The target, a bacterial cyclophilin-like domain-containing protein, had the sequence: MVSEMQIKFTSNGKTMQATLESNNAAKHFYQLLPLTLKVEDFANAEKIATLPEKLNLQGLPAGTDADAGDITYYAPWGNLALFYKQQSYANGLIKLGKITGDSQFFKSLGQADVTIEPL

The starting binder, a nanobody numbered here sequentially along its chain, had the sequence: QVQLVESGGALVQPGGSLRLSCAASGFTVRSNTMRWYRQAPGKEREWVAGIAKLNGGTSYEDSVEGRFTISRDDARNTVYLQMNSLKPEDTAVYYCTKVTFDPRSGDLTEYWGQGTQVTVSS

Here is the predicted structure of the unmutated complex.
Amino acid sequence: MVSEMQIKFTSNGKTMQATLESNNAAKHFYQLLPLTLKVEDFANAEKIATLPEKLNLQGLPAGTDADAGDITYYAPWGNLALFYKQQSYANGLIKLGKITGDSQFFKSLGQADVTIEPL
Amino acid sequence: QVQLVESGGALVQPGGSLRLSCAASGFTVRSNTMRWYRQAPGKEREWVAGIAKLNGGTSYEDSVEGRFTISRDDARNTVYLQMNSLKPEDTAVYYCTKVTFDPRSGDLTEYWGQGTQVTVSS
Repeated sequence: MVSEMQIKFTSNGKTMQATLESNNAAKHFYQLLPLTLKVEDFANAEKIATLPEKLNLQGLPAGTDADAGDITYYAPWGNLALFYKQQSYANGLIKLGKITGDSQFFKSLGQADVTIEPL
Repeated sequence: QVQLVESGGALVQPGGSLRLSCAASGFTVRSNTMRWYRQAPGKEREWVAGIAKLNGGTSYEDSVEGRFTISRDDARNTVYLQMNSLKPEDTAVYYCTKVTFDPRSGDLTEYWGQGTQVTVSS
């Protein structure tokens, strides 16, 4: 049994730890790690990156809101959405977890690949 | 039943090379993301490398990238870790692992081998 799912983001020498939720999408995401992804800014509120496969959404609500520092999955496009600003409820948005430090960490990404690894 | 058996650990001088093997049974390595972890005395274990299920994409922890290579042999159901340019800080017990997620039960299960000792010292 895996206890608490902790992960680490690394990009351009900077690191940040995060804790994943215990829902099915978060567990599926954890199983895929490690991943190295290209991120890009979207809507001046989040960084997005396409995942190599769609996550399992069984038993999850239709959507959620998000806060800065949230790690989410946008099901319609099959991508991670890493928020650095608040996002009102969006259908298809699934919370995977949250970073443990500065909620603005994701804003600094985008010049290099992001590596996501299990701890 | 799932089993992971690591081998190939040895004492080696700095700058040397070793190849670790992880023989798997009870599942196919091609269909599972496989990972190597290591744990040095008095430290927490740390992820070292991973190879993605099916397509075989690889990823590495920063301190080993360029020196270590993970690979797999689907026919032998075995995962390898080729370690080059070894340094004293690579000294650790190395573990081969896999994680299984069962969407019906919601269980996430982590499987570990017994480990193989790598010692890098002059």

The site comprised a helical stretch of the target (N24, K27, H28, Y30, Q31, L32), the following loop (L33, P34), the N-terminal V2 and M5, and the C-terminal E117 to L119, along with loop residues E53, N56 and Q58. All structures and effects described here were computed, and none was confirmed by experiment.

The first design introduced D102Y and R104E into CDR3, where neither original residue touched the target steadily. It was predicted to bind far better and became the baseline. The new side chains made no steady contact either, but the backbone of binder F101 gained a hydrogen bond to target Q31. The pair may have acted indirectly, by adjusting the shape of the loop.

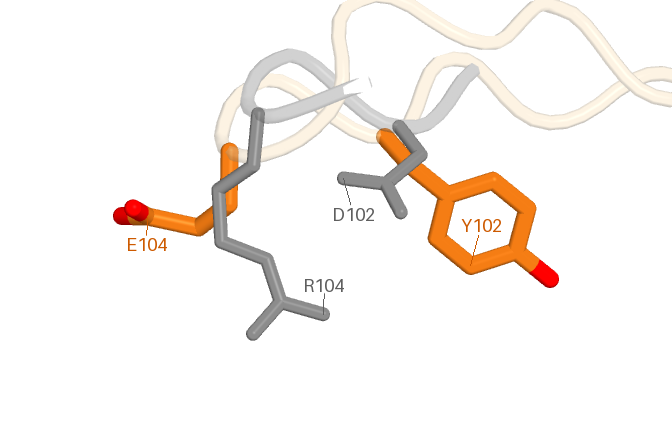
D102Y and R104E, with old side chains gray and new ones orange; target residues, blue in other close-ups, are too distant to appear. Dashes in these pictures mark polar contacts in a single prediction; a bond that most other predictions lack is treated as absent in the text.

V99K, F101Q and G106A were then combined in CDR3. V99 had rested against target Y30 and Q31, F101 against N24, K27, H28, Q31 and N56, and the G106 backbone had hydrogen-bonded to K27. Computed binding fell sharply. The model could not place this binder reliably, perhaps because polar side chains had replaced nonpolar ones that covered the helix.

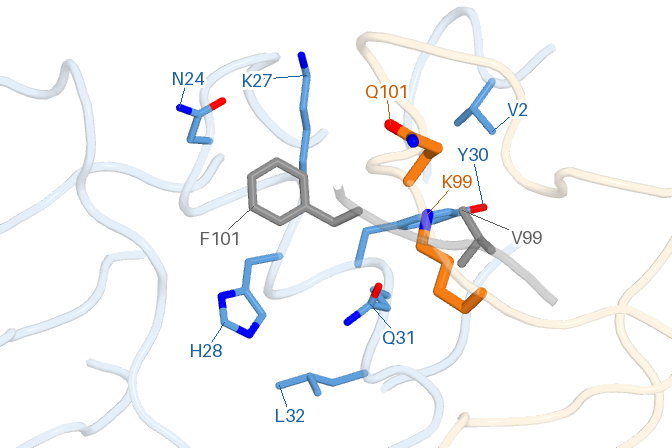
F101Q and V99K overlaid on the baseline pose, near target K27, H28, Y30 and Q31.

Another design paired V99T with T100N, altering the valine on target Y30 and Q31 and a threonine that grazed Q31. The predicted effect was negative. N100 kept its marginal contact, whereas T99 lost Y30 and only brushed Q31. Threonine resembles valine in shape, so its hydroxyl may have been a poor fit beside the aromatic ring.

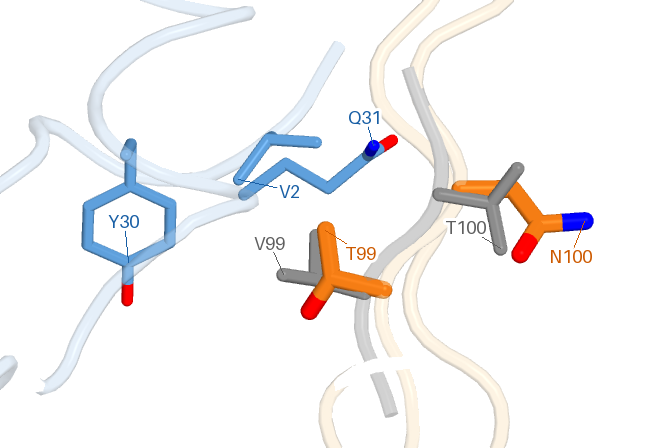
V99T and T100N beside target V2, Y30 and Q31.

R35S and L108Y came next. R35, in CDR1, had hydrogen-bonded to the backbone of target Y30 and L33 and leaned on P118, while L108, in CDR3, had nestled among target V2, M5, K27 and Y30. By the model, this design was far less likely to bind. No dependable pose emerged. Serine was probably too short to replace the arginine's hydrogen bonds, and tyrosine may have crowded the leucine's niche.

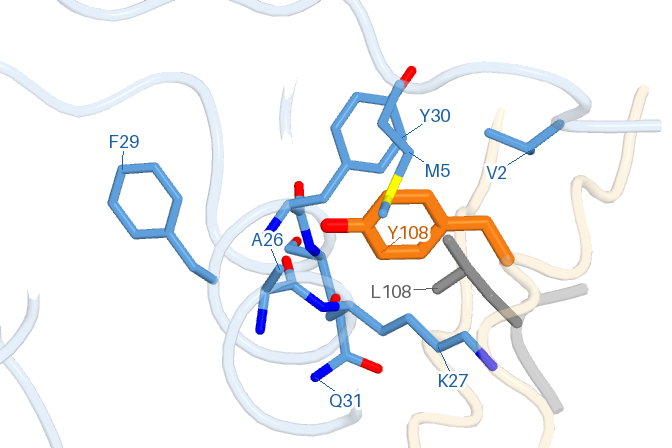
L108Y overlaid on the baseline pose, among target V2, M5, K27 and Y30.

S31I in CDR1 was tested with the reversion Y102D, neither position having had a steady target partner. Binding was predicted to be much worse. The new residues also lacked partners, and although binder S59 gained a hydrogen bond to target E117, V99 lost target Y30 and F101 lost its backbone bond to Q31. That bond had now appeared and vanished with Y102, suggesting that the tyrosine supported the loop, though S31I could also have contributed.

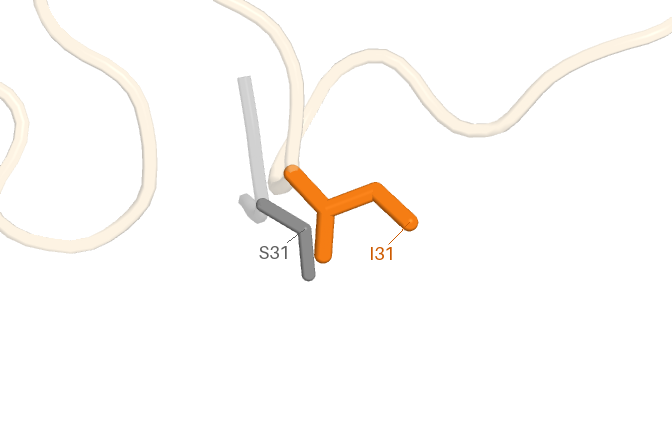
S31I, with no target residue near enough to draw.

V99T, T100L and G106W together changed the valine on target Y30 and Q31, the threonine at the edge of Q31, and the glycine bonded to K27. They were predicted to destabilize the complex greatly, and the binder's position became uncertain. Glycine allows backbone angles that other residues resist, so tryptophan may have distorted the loop, adding to any cost of V99T.

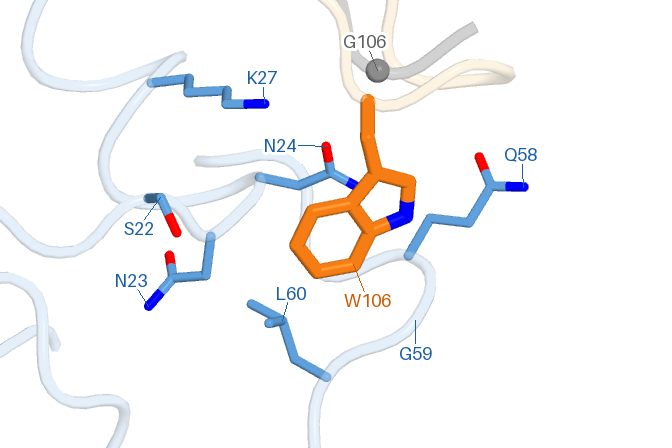
G106W near target N23, N24, K27 and Q58.

The next design carried R35N, G50S and F101E. R35 had held the target backbone at Y30 and L33, G50 in CDR2 had skimmed P34, and F101 had covered the helix. The predicted effect was strongly negative, with no trustworthy arrangement of the chains. Shortening the arginine and exchanging an aromatic ring for a charge were both plausible causes.

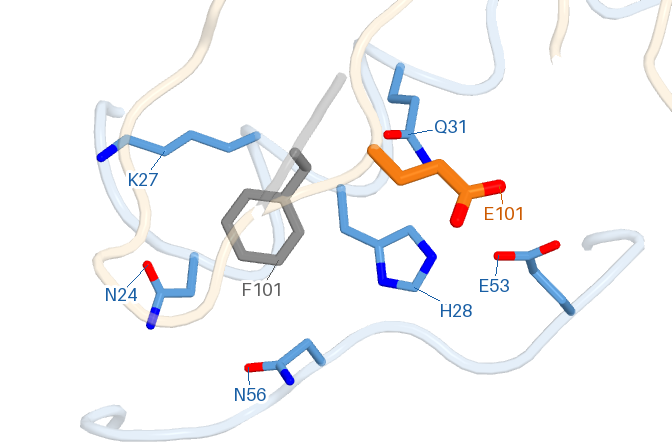
F101E overlaid on the baseline pose, facing target N24, K27, H28, Q31 and N56.

S31N and T33A in CDR1 were combined with D107E in CDR3. Of the three, only T33 had reached the target, lightly touching Q31, L32, L33 and P34. Computed binding rose substantially, and this design became the baseline. A33 no longer reached target P34, binder S59 shifted its packing from P34 to E117, and N31 and E107 had no steady contacts. A smaller residue at position 33 may have let the binder settle differently, but no mutation was tested alone.

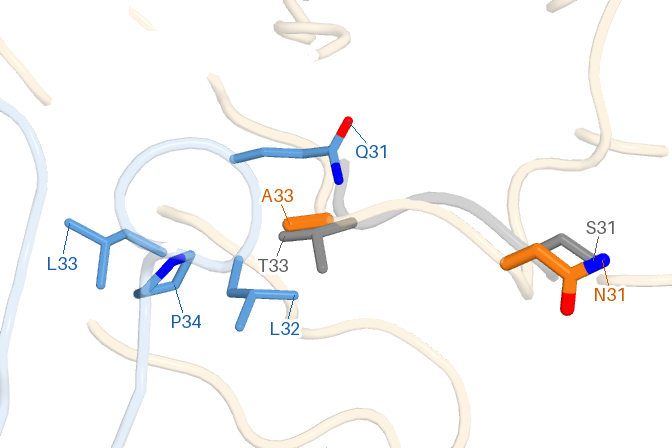
T33A and S31N with target Q31, L32, L33 and P34.

G50L and P103Y altered two residues with only glancing contacts, G50 with target P34 and P103, in CDR3, with N56 and Q58. The design was predicted to bind far worse and had no well-defined pose. Light contact need not mean spare room: either larger side chain could have clashed, and losing proline may have loosened CDR3.

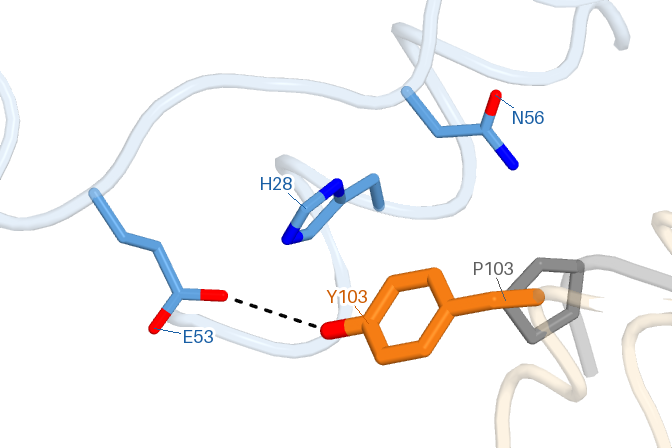
P103Y near target H28, E53 and N56.

R35T and G106Q replaced the arginine bonded to target Y30 and L33 and the glycine bonded to K27. The model found binding much less likely and did not settle on an interface. Threonine presumably could not span the distance to the target backbone, while glutamine may have strained the loop.

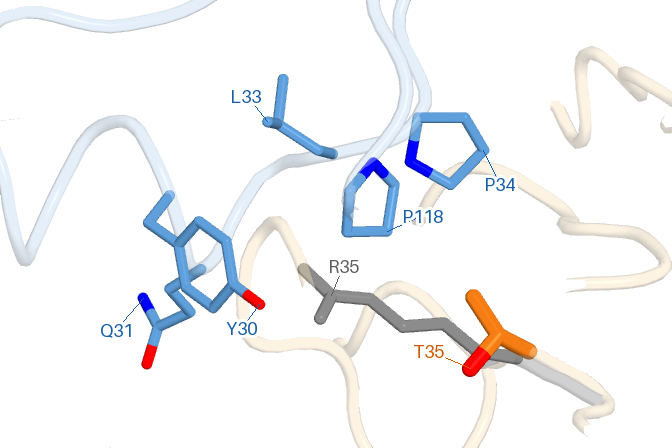
R35T overlaid on the baseline pose, with target Y30, L33, P34 and P118.

R35F, F101M and L108Y changed the residues that had met the target's backbone at Y30 and L33, its helix face, and its V2 and M5 patch, respectively. Computed binding dropped steeply, leaving no reliable contacts to inspect. Hydrophobic character alone seemed insufficient, as phenylalanine offers no side-chain hydrogen bonds, methionine lacks a flat ring, and tyrosine is bulkier than leucine.

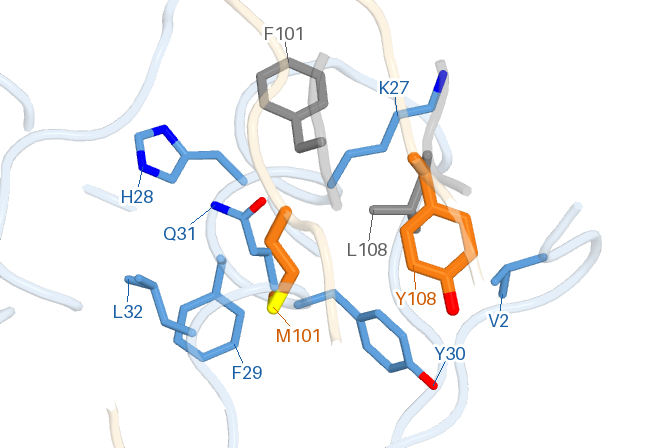
F101M and L108Y overlaid on the baseline pose, near target V2, K27, H28, Y30 and Q31.

In the design with R35I, A52M and V99N, the replaced residues had contacted target Y30, L33 and P118 (R35), the fringe of P34 (A52, in CDR2), and Y30 and Q31 (V99). A large destabilization was predicted, and the binding mode was unresolved. Putting a nonpolar group where hydrogen bonds had been, and a polar one on a packing surface, probably mismatched the site.

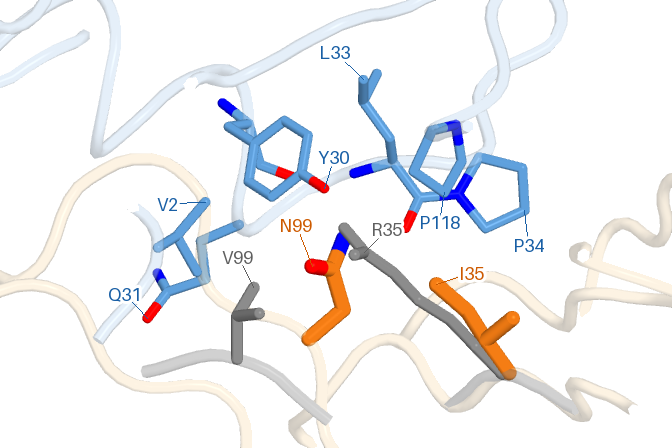
R35I and V99N overlaid on the baseline pose, with target Y30, Q31, L33 and P118.

A33I, G106R and L108D followed. A33 had lain lightly against target Q31 to L33, G106 had bonded to K27, and L108 had sat against V2, M5, K27 and Y30. This design was far less likely to bind, by the model, and could not be positioned with confidence. Aspartate would be costly to bury in a nonpolar patch, and arginine may have been repelled by target K27.

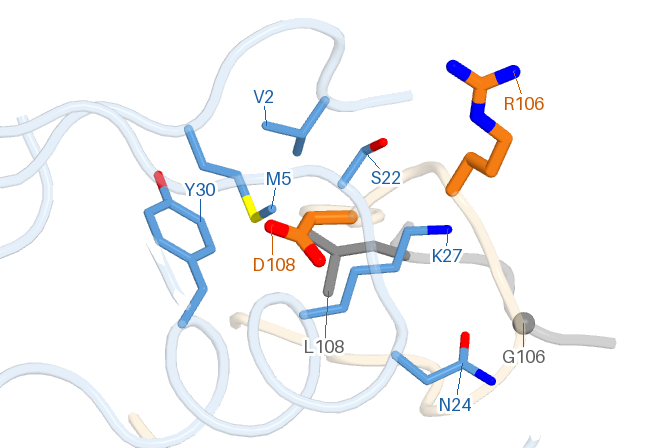
L108D and G106R overlaid on the baseline pose, near target V2, M5, K27 and Y30.

I51M in CDR2 was paired with T100N, at positions that had just reached target P34 and Q31, respectively. Computed binding was essentially unchanged, and the baseline was retained. Both faint contacts persisted. The apparent tolerance of T100N suggested that V99T had caused the loss when those two were combined.

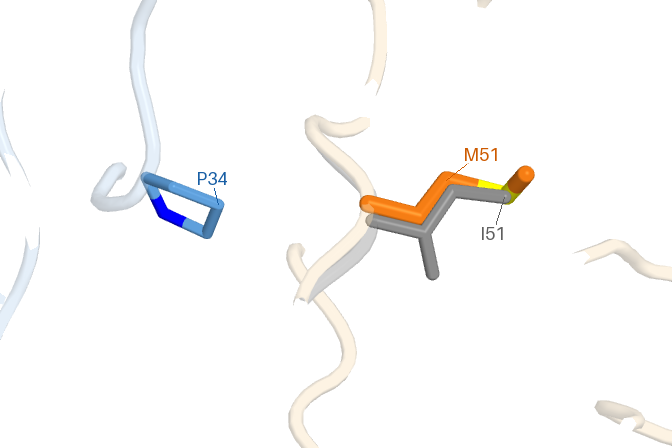
I51M beside target P34.

G50S and F101Y each introduced a hydroxyl, one at the glycine bordering target P34 and the other on the ring lying across the helix. The predicted effect was large and negative. Yet S50 now packed against P34, and Y101 kept the phenylalanine's contacts while adding hydrogen bonds to target N24 and N56. The contacts did not explain the loss, although stripping water from either hydroxyl might have cost more than it returned.

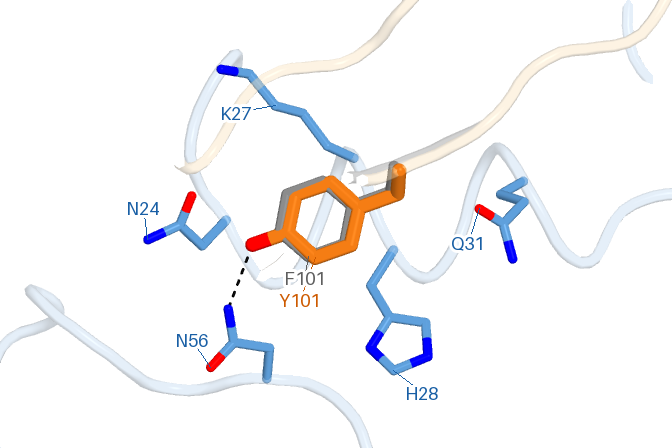
F101Y with target N24, K27, H28, Q31 and N56.

A33L and G106A enlarged the alanine near target Q31 to L33 and the glycine bonded to K27. The pair was predicted to bind much worse, and no credible pose was found. Crowding at position 33 and backbone strain at 106 were both consistent with the earlier designs, but could not be separated.

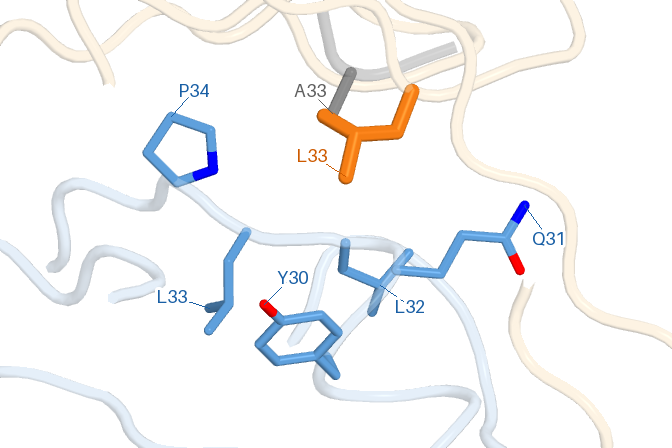
A33L beside target Y30, Q31, L32, L33 and P34.

The reversions N31S and A33T were made with L54I in CDR2. A33 had grazed target Q31 to L33, and the other two had lacked steady contacts. Computed binding went down markedly. T33 again touched target P34, and binder S59 moved its packing from E117 back to P34. Because E107 was still present, the reversal pointed to position 31 or 33 as the source of the earlier gain, although an effect of L54I could not be excluded.

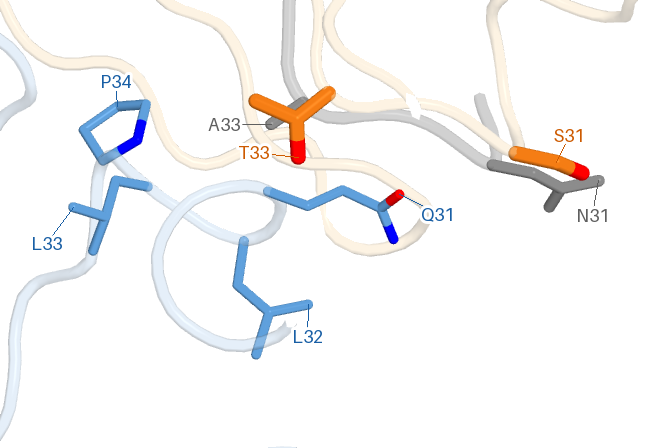
A33T and N31S with target Q31, L32, L33 and P34.

I51V and F101G shortened a residue at the margin of target P34 and the one spanning N24, K27, H28, Q31 and N56. They were predicted to destabilize the complex severely, and the model gave no reliable placement. Removing the ring, with its broad packing surface, was the likelier cause.

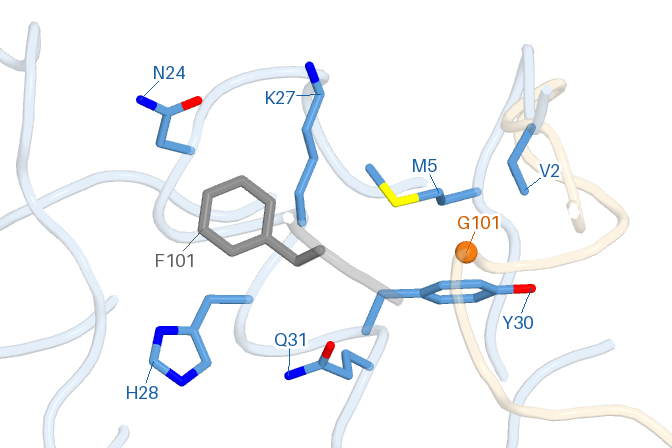
F101G overlaid on the baseline pose, facing target N24, K27, H28 and Q31.

The best design overall carried S31N, T33A, D102Y, R104E and D107E. It had a confidently modelled interface and was predicted to bind far better than the starting nanobody. Its sequence was: QVQLVESGGALVQPGGSLRLSCAASGFTVRNNAMRWYRQAPGKEREWVAGIAKLNGGTSYEDSVEGRFTISRDDARNTVYLQMNSLKPEDTAVYYCTKVTFYPESGELTEYWGQGTQVTVSS

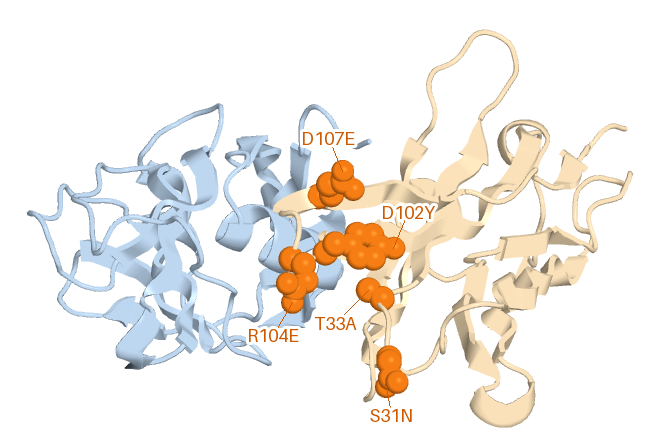
The final complex, with the target pale blue, the binder pale orange and the mutated side chains as orange spheres.

Taken together, the predictions favored a long hydrogen-bond donor, R35, reaching the target backbone at Y30 and L33; a nonpolar aromatic, F101, on the helix; aliphatic V99 and L108 around target Y30; and glycine at 106, its backbone bonded to target K27. These preferences were inferred from combined mutations. In the final interface, framework W47 also covered target P34, E117 and P118, framework Y37 bonded to the target backbone at L119, S59 bonded to target E117, E110 lay against target V2, and binder K53 formed a salt bridge with target E53, though none of these was varied.

The predicted gains came from the periphery, with a small residue at binder position 33 and tyrosine at 102 among the plausible contributors. The predictions disfavored designs that replaced R35, placed polar or charged groups at 99, 101 or 108, or added bulk at 33, 50 or 106, and extra hydrogen bonds were no guarantee of better computed binding.